The target was the ribosomal processing cysteine protease Prp from Bacillota.

Target sequence: MTRSKFFIRQGILVGFELRGHSGFGCFGRDIVCAAVSSAALMTANTITEIMGVPADIQEREGFLRVILTDSQANRCRDVLEGFRLHLAEMQKQYPHNIKVIYGGVTNA

Starting nanobody (VHH) sequence, numbered sequentially: QVQLQESGGGLVQPGGSLRLSCAASGRISGRYSMSWFRQAPGKEREFVAVARWSDGSTFYADSVQGRFTVSRDDAKNTVYLQMNSLKPEDTAVYYCAILERRGFVGYYTYWGQGTQVTVSA

The two are predicted to dock like this:
């Protein structure tokens, strides 16, 4: 199961975190894990490489976390909401493969 | 370990030009992109330009497009920012940064100390 958490501060999306139990790299035929990972990487790299936003990123096997300041989050609103919506719709179709939750930023 | 040192800042009149340099020292790979940011008083640091390692492309913030040019000298491990048609709103401390891809995601790992650019009559 792929676990995602979207960080909300004062009603605004400010980032996200992804975790996978078998590792973020997804083995075998886990199509849902692969789709989530691909969308997350595209989202993160759009933020850093296309929009030039120096987000706070932690990346390791089975884990990705992206945290933005309030100003950065406001600038990145469209791409973050697009990613959130994408995963929320995937959870409806694959409720046993992905979990989407919302909350505040926690220290890692 | 990478260290970045900016230079070339100064005082210039509106419409003038400056060329900033950022020399990188330490271990350099072809997986680094070199970027310019700036921070005006009371504002957050903002992106200005990048010279990408992957395909050699450049990219500019809308506010500087057509006026600023970023380039690299790989022999000197140095990135340049040619700033033309300078305006008072370009007044800021300019920072060099390394965009590094250590895995699948690019992120900014090293920052320079900054160089002041002041545009005033």
């Amino acid at each position: 199961m792929t676990r995602s958490k979207f960080f909300i501060r004062q009603g605004i999306l400010v980032g996200f975190e992804l975790r996978g139990h078998s590792g973020f790299g997804c083995f075998g035929r886990d199509i849902v894990c692969a789709a989530v990972s691909s969308a997350a990487l595209m989202t993160a790299n759009t933020i850093t490489e296309i929009m030039g936003v120096p987000a706070d990123i932690q990346e390791r096997e089975g884990f990705l976390r992206v945290i933005l300041t309030d100003s950065q989050a406001n600038r990145c609103r469209d791409v973050l909401e697009g990613f959130r919506l994408h995963l929320a719709e995937m959870q409806k179709q694959y409720p046993h493969n992905i979990k989407v939750i919302y909350g505040g930023v926690t220290n890692a | 370990q990478v260290q970045l040192q900016e230079s070339g800042g100064g005082l210039v009149q509106p419409g003038g030009s400056l060329r900033l340099s950022c020399a990188a020292s330490g271990r350099i790979s072809g997986r680094y992109s070199m970027s310019w940011f700036r921070q005006a008083p009371g504002k957050e640091r903002e992106f200005v330009a990048v010279a990408r390692w992957s395909d050699g492309s450049t990219f500019y913030a809308d506010s500087v497009q057509g006026r600023f040019t970023v380039s690299r000298d790989d022999a000197k491990n140095t990135v340049y920012l040619q700033m033309n048609s300078l305006k008072p709103e370009d007044t800021a401390v300019y920072y060099c940064a390394i965009l590094e891809r250590r895995g699948f995601v690019g992120y900014y790992t090293y920052w320079g100390q900054g160089t002041q650019v002041t545009v005033s009559a």

All structures and outcomes below came from a structure prediction model rather than from measurement, and real binding may differ.

## Mutant 1: L99K

The L99K substitution in CDR3 scored below the starting design, which remained the baseline. The nanobody's Leu99 had rested against Glu49, on a helix of the target. A lysine might have been expected to pair with that acid, but the model could not place the mutant with confidence. Glu49 already had a charged partner in the binder's Arg101, so the leucine's nonpolar bulk may have been more useful than another positive charge.

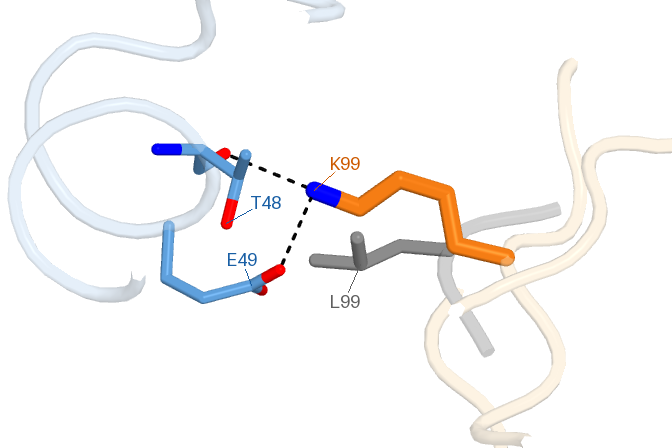
L99K near target Thr48 and Glu49, with the old side chain in gray, the new one in orange and the target's residues in blue. Each close-up shows one of several predicted models, with close polar atoms joined by dashes; the text follows the consensus of the predictions, so the two can differ.

## Mutant 2: Y107Q

With Y107Q in CDR3, the nanobody was more likely to bind, by the model, and this mutant became the baseline. Tyr107 had lain against Ile57 on a target strand, and the smaller glutamine kept that contact, so an aromatic ring appeared unnecessary. Elsewhere, the binder's Phe59 came against target Ile50 and its Arg101 gained a hydrogen bond to target Asn45, while its Val105 lost contact with target Leu64. The benefit may have come from this resettling of the interface.

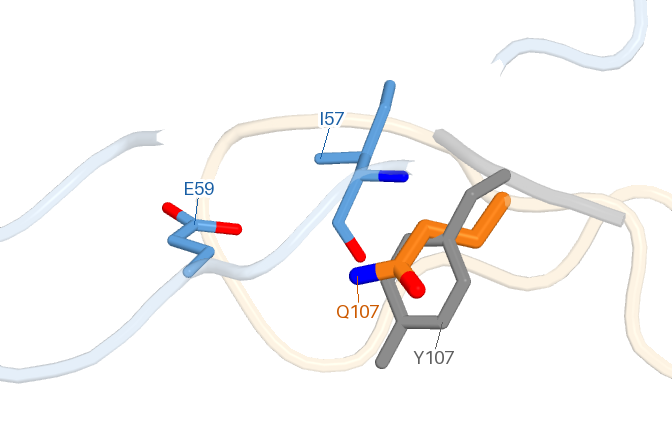
Y107Q with target Ile57 and Glu59.

## Mutant 3: F59I

F59I, in CDR2, scored far below the baseline and was discarded. The binder's Phe59 had made a hydrophobic contact with Ile50 of the target helix, and with isoleucine there the model found no reliable arrangement of the complex. Isoleucine is also hydrophobic, so the difficulty probably lay in its shape, which is shorter and branches next to the backbone.

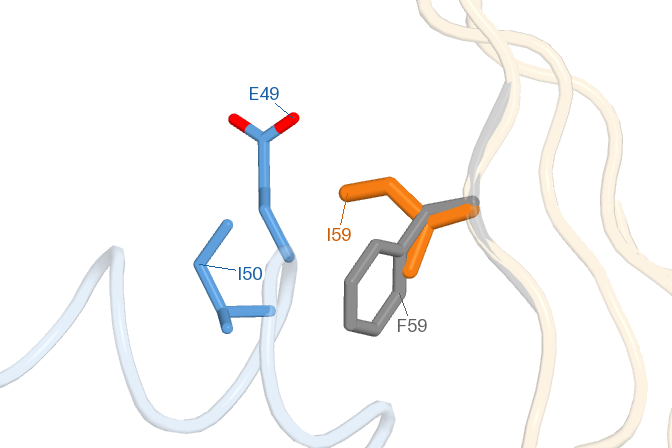
F59I laid onto the earlier design's pose, with target Glu49 and Ile50.

## Mutant 4: R52S and G106R

Combining R52S in CDR2 with G106R in CDR3 made binding far less likely, by the model, and neither substitution was kept. The binder's Arg52 had formed a salt bridge with target Glu49 and a hydrogen bond to its backbone, while Gly106 had bonded through its own backbone to target Asn45. The mutant's position on the target was uncertain. Serine lacks the reach and charge of Arg52, and arginine added bulk where CDR3 approached the helix, but the two effects could not be separated.

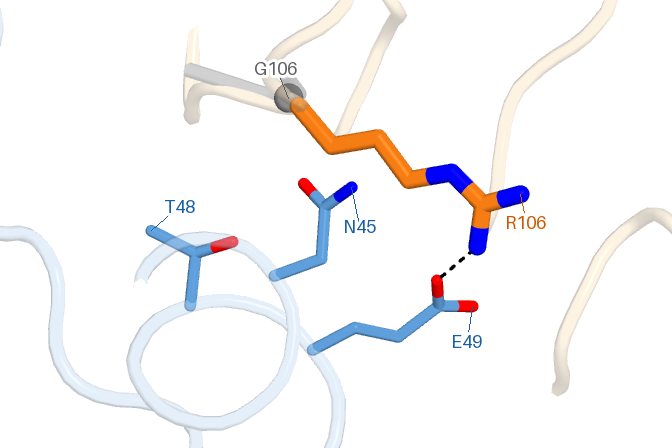
G106R with target Asn45, Thr48 and Glu49.

## Mutant 5: F104H

The CDR3 mutant F104H scored about level with the baseline and was not adopted. Phe104 had leaned on target Leu41 and made backbone hydrogen bonds to target Asn45 and Glu59. Histidine preserved all of these, and also lay against Glu59 and gained a further hydrogen bond to it. A polar ring suited this boundary between a hydrophobic and an acidic residue, although the new bond may only have offset the loss of nonpolar surface.

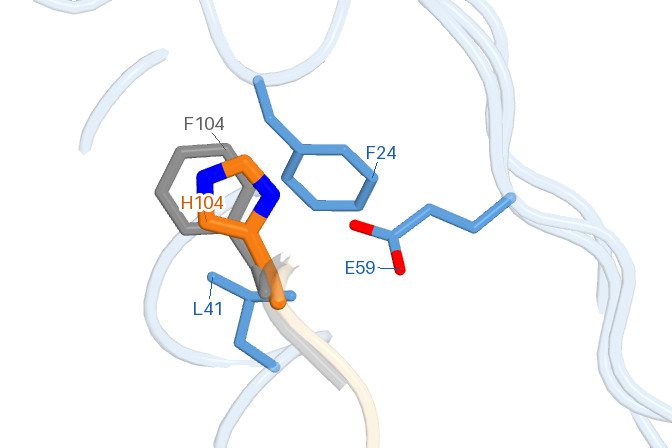
F104H with target Phe24, Leu41 and Glu59.

## Mutant 6: R52K

R52K, in CDR2, scored far below the baseline and was dropped. Lysine still reached target Glu49 and formed the salt bridge, but lost the hydrogen bond that arginine had made to that residue's backbone. The binder's Tyr108 also drew away from target Thr48, and its Trp111 from target Pro54. Positive charge alone was evidently insufficient. Arginine's broad guanidinium group can engage a side chain and a backbone together, which may have held the nanobody in register.

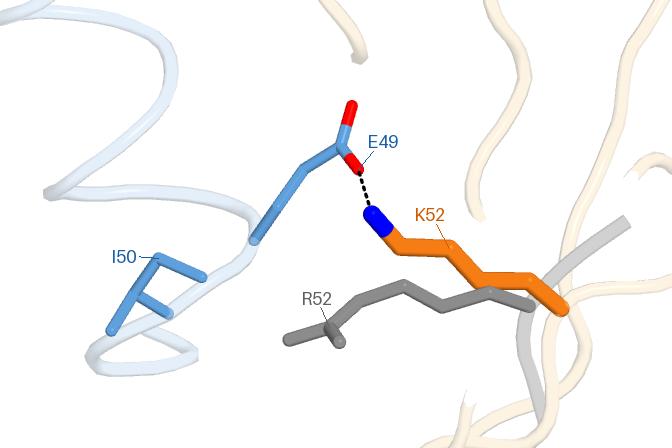
R52K with target Glu49 and Ile50.

## Mutant 7: L99I

By the model, the CDR3 mutant L99I was much less likely to bind, and the baseline stood. Leu99 had been nestled against target Thr48 and Glu49, whereas the isoleucine mutant could not be docked convincingly. The two residues share size and hydrophobicity and differ in where they branch. Together with L99K, this suggested that the position depended on leucine's particular shape.

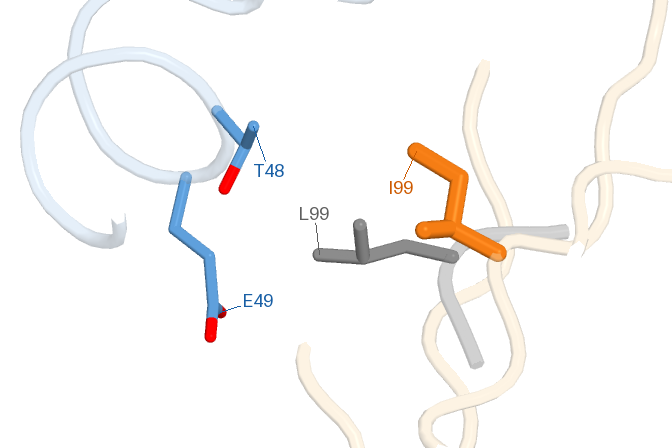
L99I laid onto the earlier design's pose, with target Thr48 and Glu49.

## Mutant 8: V105I

The V105I substitution in CDR3 scored far below the baseline and was not retained. Val105 had sat between Leu41 and Ala44 of the target helix and Glu59 of the neighboring strand, with a backbone hydrogen bond to Glu59. Isoleucine is only a methylene larger, yet no dependable model of the complex emerged. The space between helix and strand may already have been full.

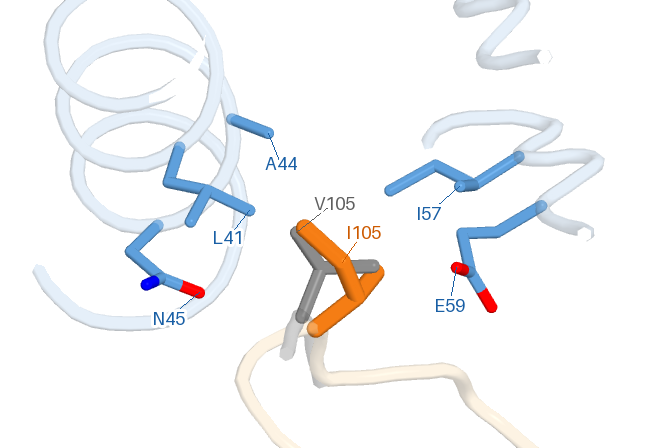
V105I with target Leu41, Ala44, Asn45, Ile57 and Glu59.

## Mutant 9: F59L

F59L, in CDR2, scored above the baseline and replaced it, joining Y107Q. Leucine kept the contact that phenylalanine had made with target Ile50. The binder's Tyr108 gained a contact with target Gly52, and its Arg101 gave up the hydrogen bond to target Asn45. The contacts did not fully explain the gain. The contrast with F59I suggested that this site favored a hydrophobic side chain that branches farther from the backbone, as both leucine and phenylalanine do.

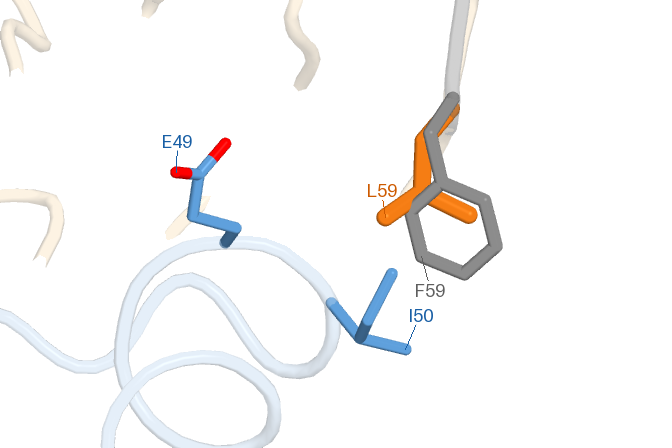
F59L with target Glu49 and Ile50.

## Mutant 10: G106D

Introducing G106D into CDR3 left the nanobody far less likely to bind, by the model, so glycine stayed. The backbone of Gly106 had been hydrogen bonded to target Asn45 and Thr48, but the model could not settle on a placement for the mutant. Aspartate would have brought a negative charge close to target Glu49, and repulsion between them was a plausible cause.

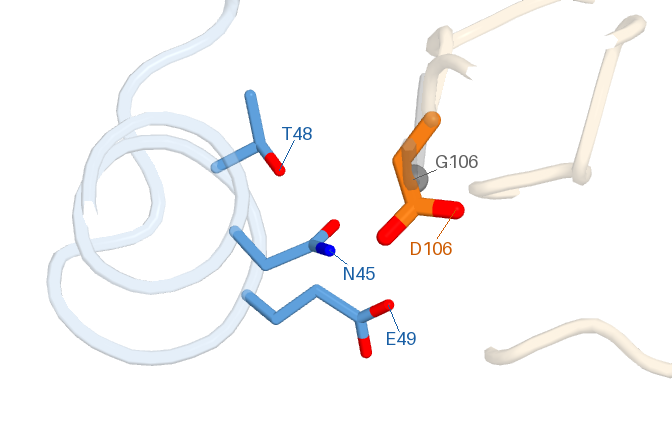
G106D laid onto the earlier design's pose, with target Asn45, Thr48 and Glu49.

## Mutant 11: R101F and Y108E

The CDR3 double mutant carrying R101F and Y108E scored far below the baseline and was set aside. Arg101 had formed a salt bridge with target Glu49. Tyr108 had hydrogen bonded to the backbone of target Thr48 and covered that residue along with Gly52 and Pro54 in the following loop. The predicted complex was unreliable after the change. Phenylalanine could not supply the charge, nor glutamate the broad ring, and either loss or both could have been responsible.

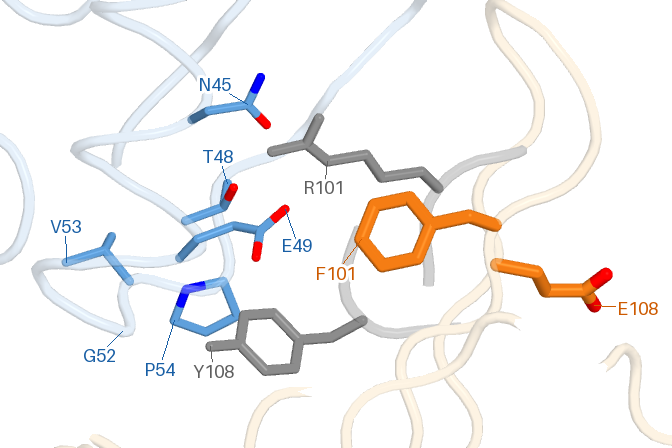
Y108E and R101F laid onto the earlier design's pose, with target Asn45, Thr48, Glu49, Gly52, Val53 and Pro54.

## Mutant 12: V105Y

V105Y, in CDR3, fell far below the baseline in score and was not kept. In this baseline, Val105 occupied a pocket lined by target Ala44, Ile57, Glu59 and Leu64, and its backbone bonded to Glu59. The tyrosine mutant had no well-defined position on the target. As with isoleucine earlier, the larger side chain probably exceeded the room available.

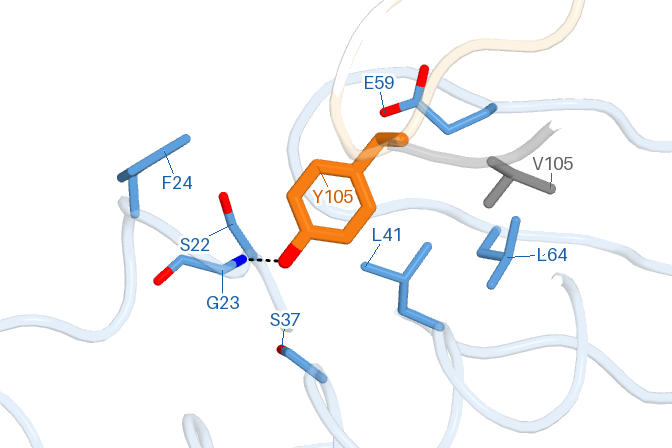
V105Y with target residues including Phe24, Leu41, Glu59 and Leu64.

## Mutant 13: G106K

With G106K in CDR3, the modelled likelihood of binding was essentially unchanged, and the baseline was retained. Lysine kept the backbone hydrogen bonds to target Asn45 and Thr48, and lay along target Glu49 to form a salt bridge. The binder's Tyr108 also reached target Val53. However, Arg101 lost its own salt bridge to Glu49, and Arg52 lost its bond to the Glu49 backbone. Position 106 could therefore accept a side chain, but lysine appeared to compete with the binder's arginines for the same acid.

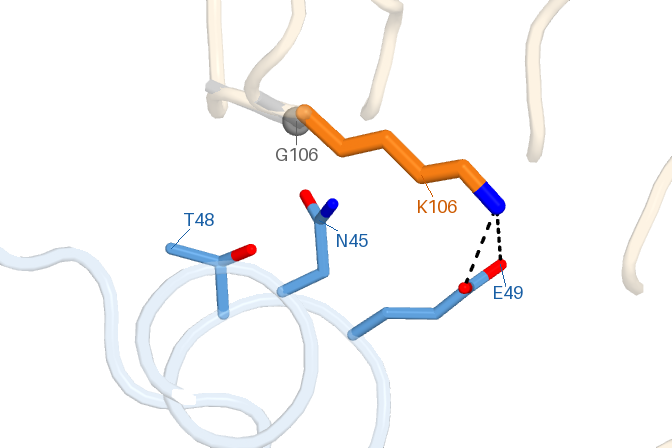
G106K with target Asn45, Thr48 and Glu49.

## Mutant 14: V105I

V105I was tested again, now on the baseline containing F59L, and once more scored far below its parent, which was kept. This time the complex could be modelled. Isoleucine retained valine's contacts with target Ala44, Ile57, Glu59 and Leu64 and extended to Phe24 and Leu41, but the backbone hydrogen bond to Glu59 was absent. The added bulk may have pushed the loop away from the strand, a cost that wider hydrophobic contact did not repay.

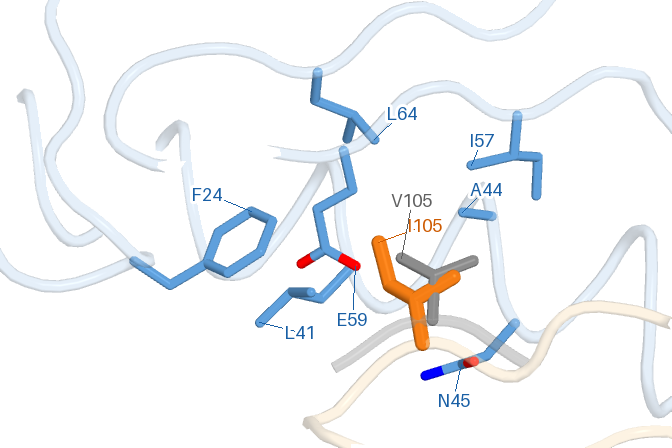
V105I with target Phe24, Leu41, Ala44, Asn45, Ile57, Glu59 and Leu64.

## Mutant 15: L99F

The CDR3 mutant L99F was less likely to bind, by the model, and leucine was retained. Phenylalanine touched target Thr48 as well as Glu49, and the binder's Gln107 gained a hydrogen bond to the backbone of target Ile57. In exchange, Gly106 lost its backbone bonds to target Asn45 and Thr48, and Tyr108 parted from target Gly52. The ring seemed to lever CDR3 off the helix, consistent with a site fitted to leucine's shape.

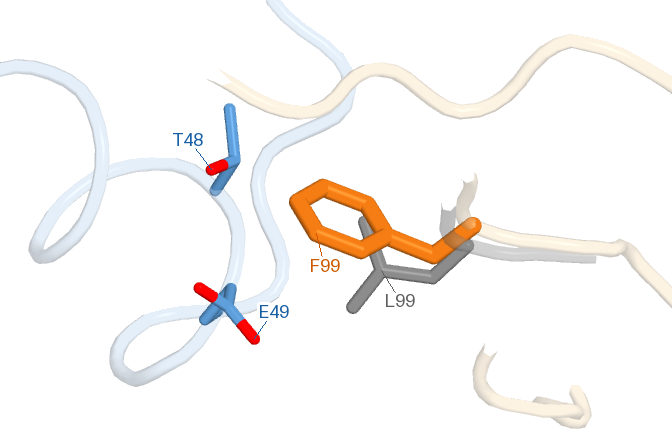
L99F with target Thr48 and Glu49.

## Mutant 16: F104H and G106S

Together, F104H and G106S in CDR3 scored above the baseline, and both were carried forward. His104 kept the contact with target Leu41 and the backbone bonds to Asn45 and Glu59, while adding contact with Phe24 and a further hydrogen bond to Glu59. Ser106 preserved the backbone bonds to target Asn45 and Thr48, and both touched and hydrogen bonded to Glu49. The binder's Arg52 regained its salt bridge to Glu49, and Tyr108 met target Val53.

Unlike lysine, the small neutral serine engaged Glu49 without displacing the arginines. F104H alone had made little difference on an earlier baseline, but G106S was never tested alone, so the gain could be assigned only to the pair.

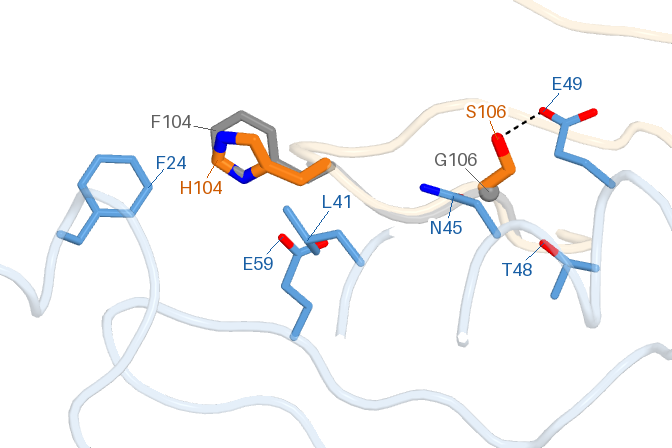
F104H and G106S with target Phe24, Leu41, Asn45, Thr48, Glu49 and Glu59.

## Final design

The best design carried F59L, F104H, G106S and Y107Q. It scored far above the starting nanobody, and its interface was predicted with confidence.

Final sequence: QVQLQESGGGLVQPGGSLRLSCAASGRISGRYSMSWFRQAPGKEREFVAVARWSDGSTLYADSVQGRFTVSRDDAKNTVYLQMNSLKPEDTAVYYCAILERRGHVSQYTYWGQGTQVTVSA

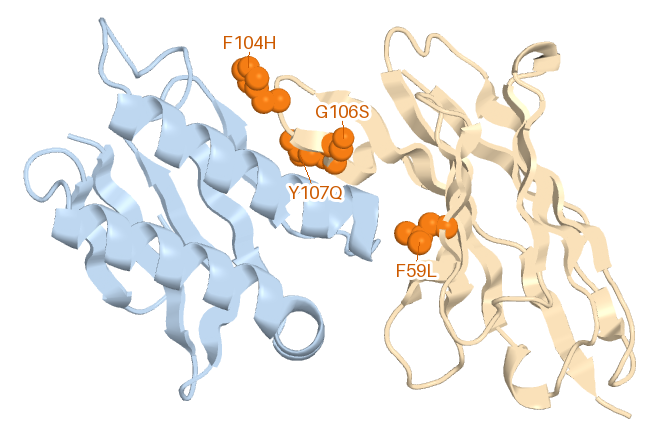
The whole final complex, with the target in pale blue, the binder in pale orange and the side chains that differ from the start as orange spheres.

## What the predictions favored

The predictions favored a CDR3 whose backbone at positions 104 to 106 hydrogen bonded to target Asn45, Thr48 and Glu59, with side chains that left those bonds intact. Valine at 105 suited the pocket between helix and strand, and leucine at 99 suited the helix surface. Target Glu49 was the polar center, best served by the binder's Arg52 and Arg101, with serine at 106 alongside. The serine was favored in combination with histidine at 104, a polar ring between target Leu41 and Glu59.

Around this core, the model preferred leucine at 59 against target Ile50 and glutamine at 107 against target Ile57. Tyr108 and the framework residues Phe37, Phe47 and Trp111 covered the target loop from Gly52 to Pro54, and the binder's Glu44 bonded to target Ser71. Of these five, only Tyr108 was varied, and only together with Arg101.

The predictions disfavored larger residues at 105, isoleucine at 59, lysine at 52, an acid at 106, and lysine, isoleucine or phenylalanine at 99. Even conservative substitutions could be costly, and new contacts brought no predicted benefit when they came at the expense of hydrogen bonds involving the backbone.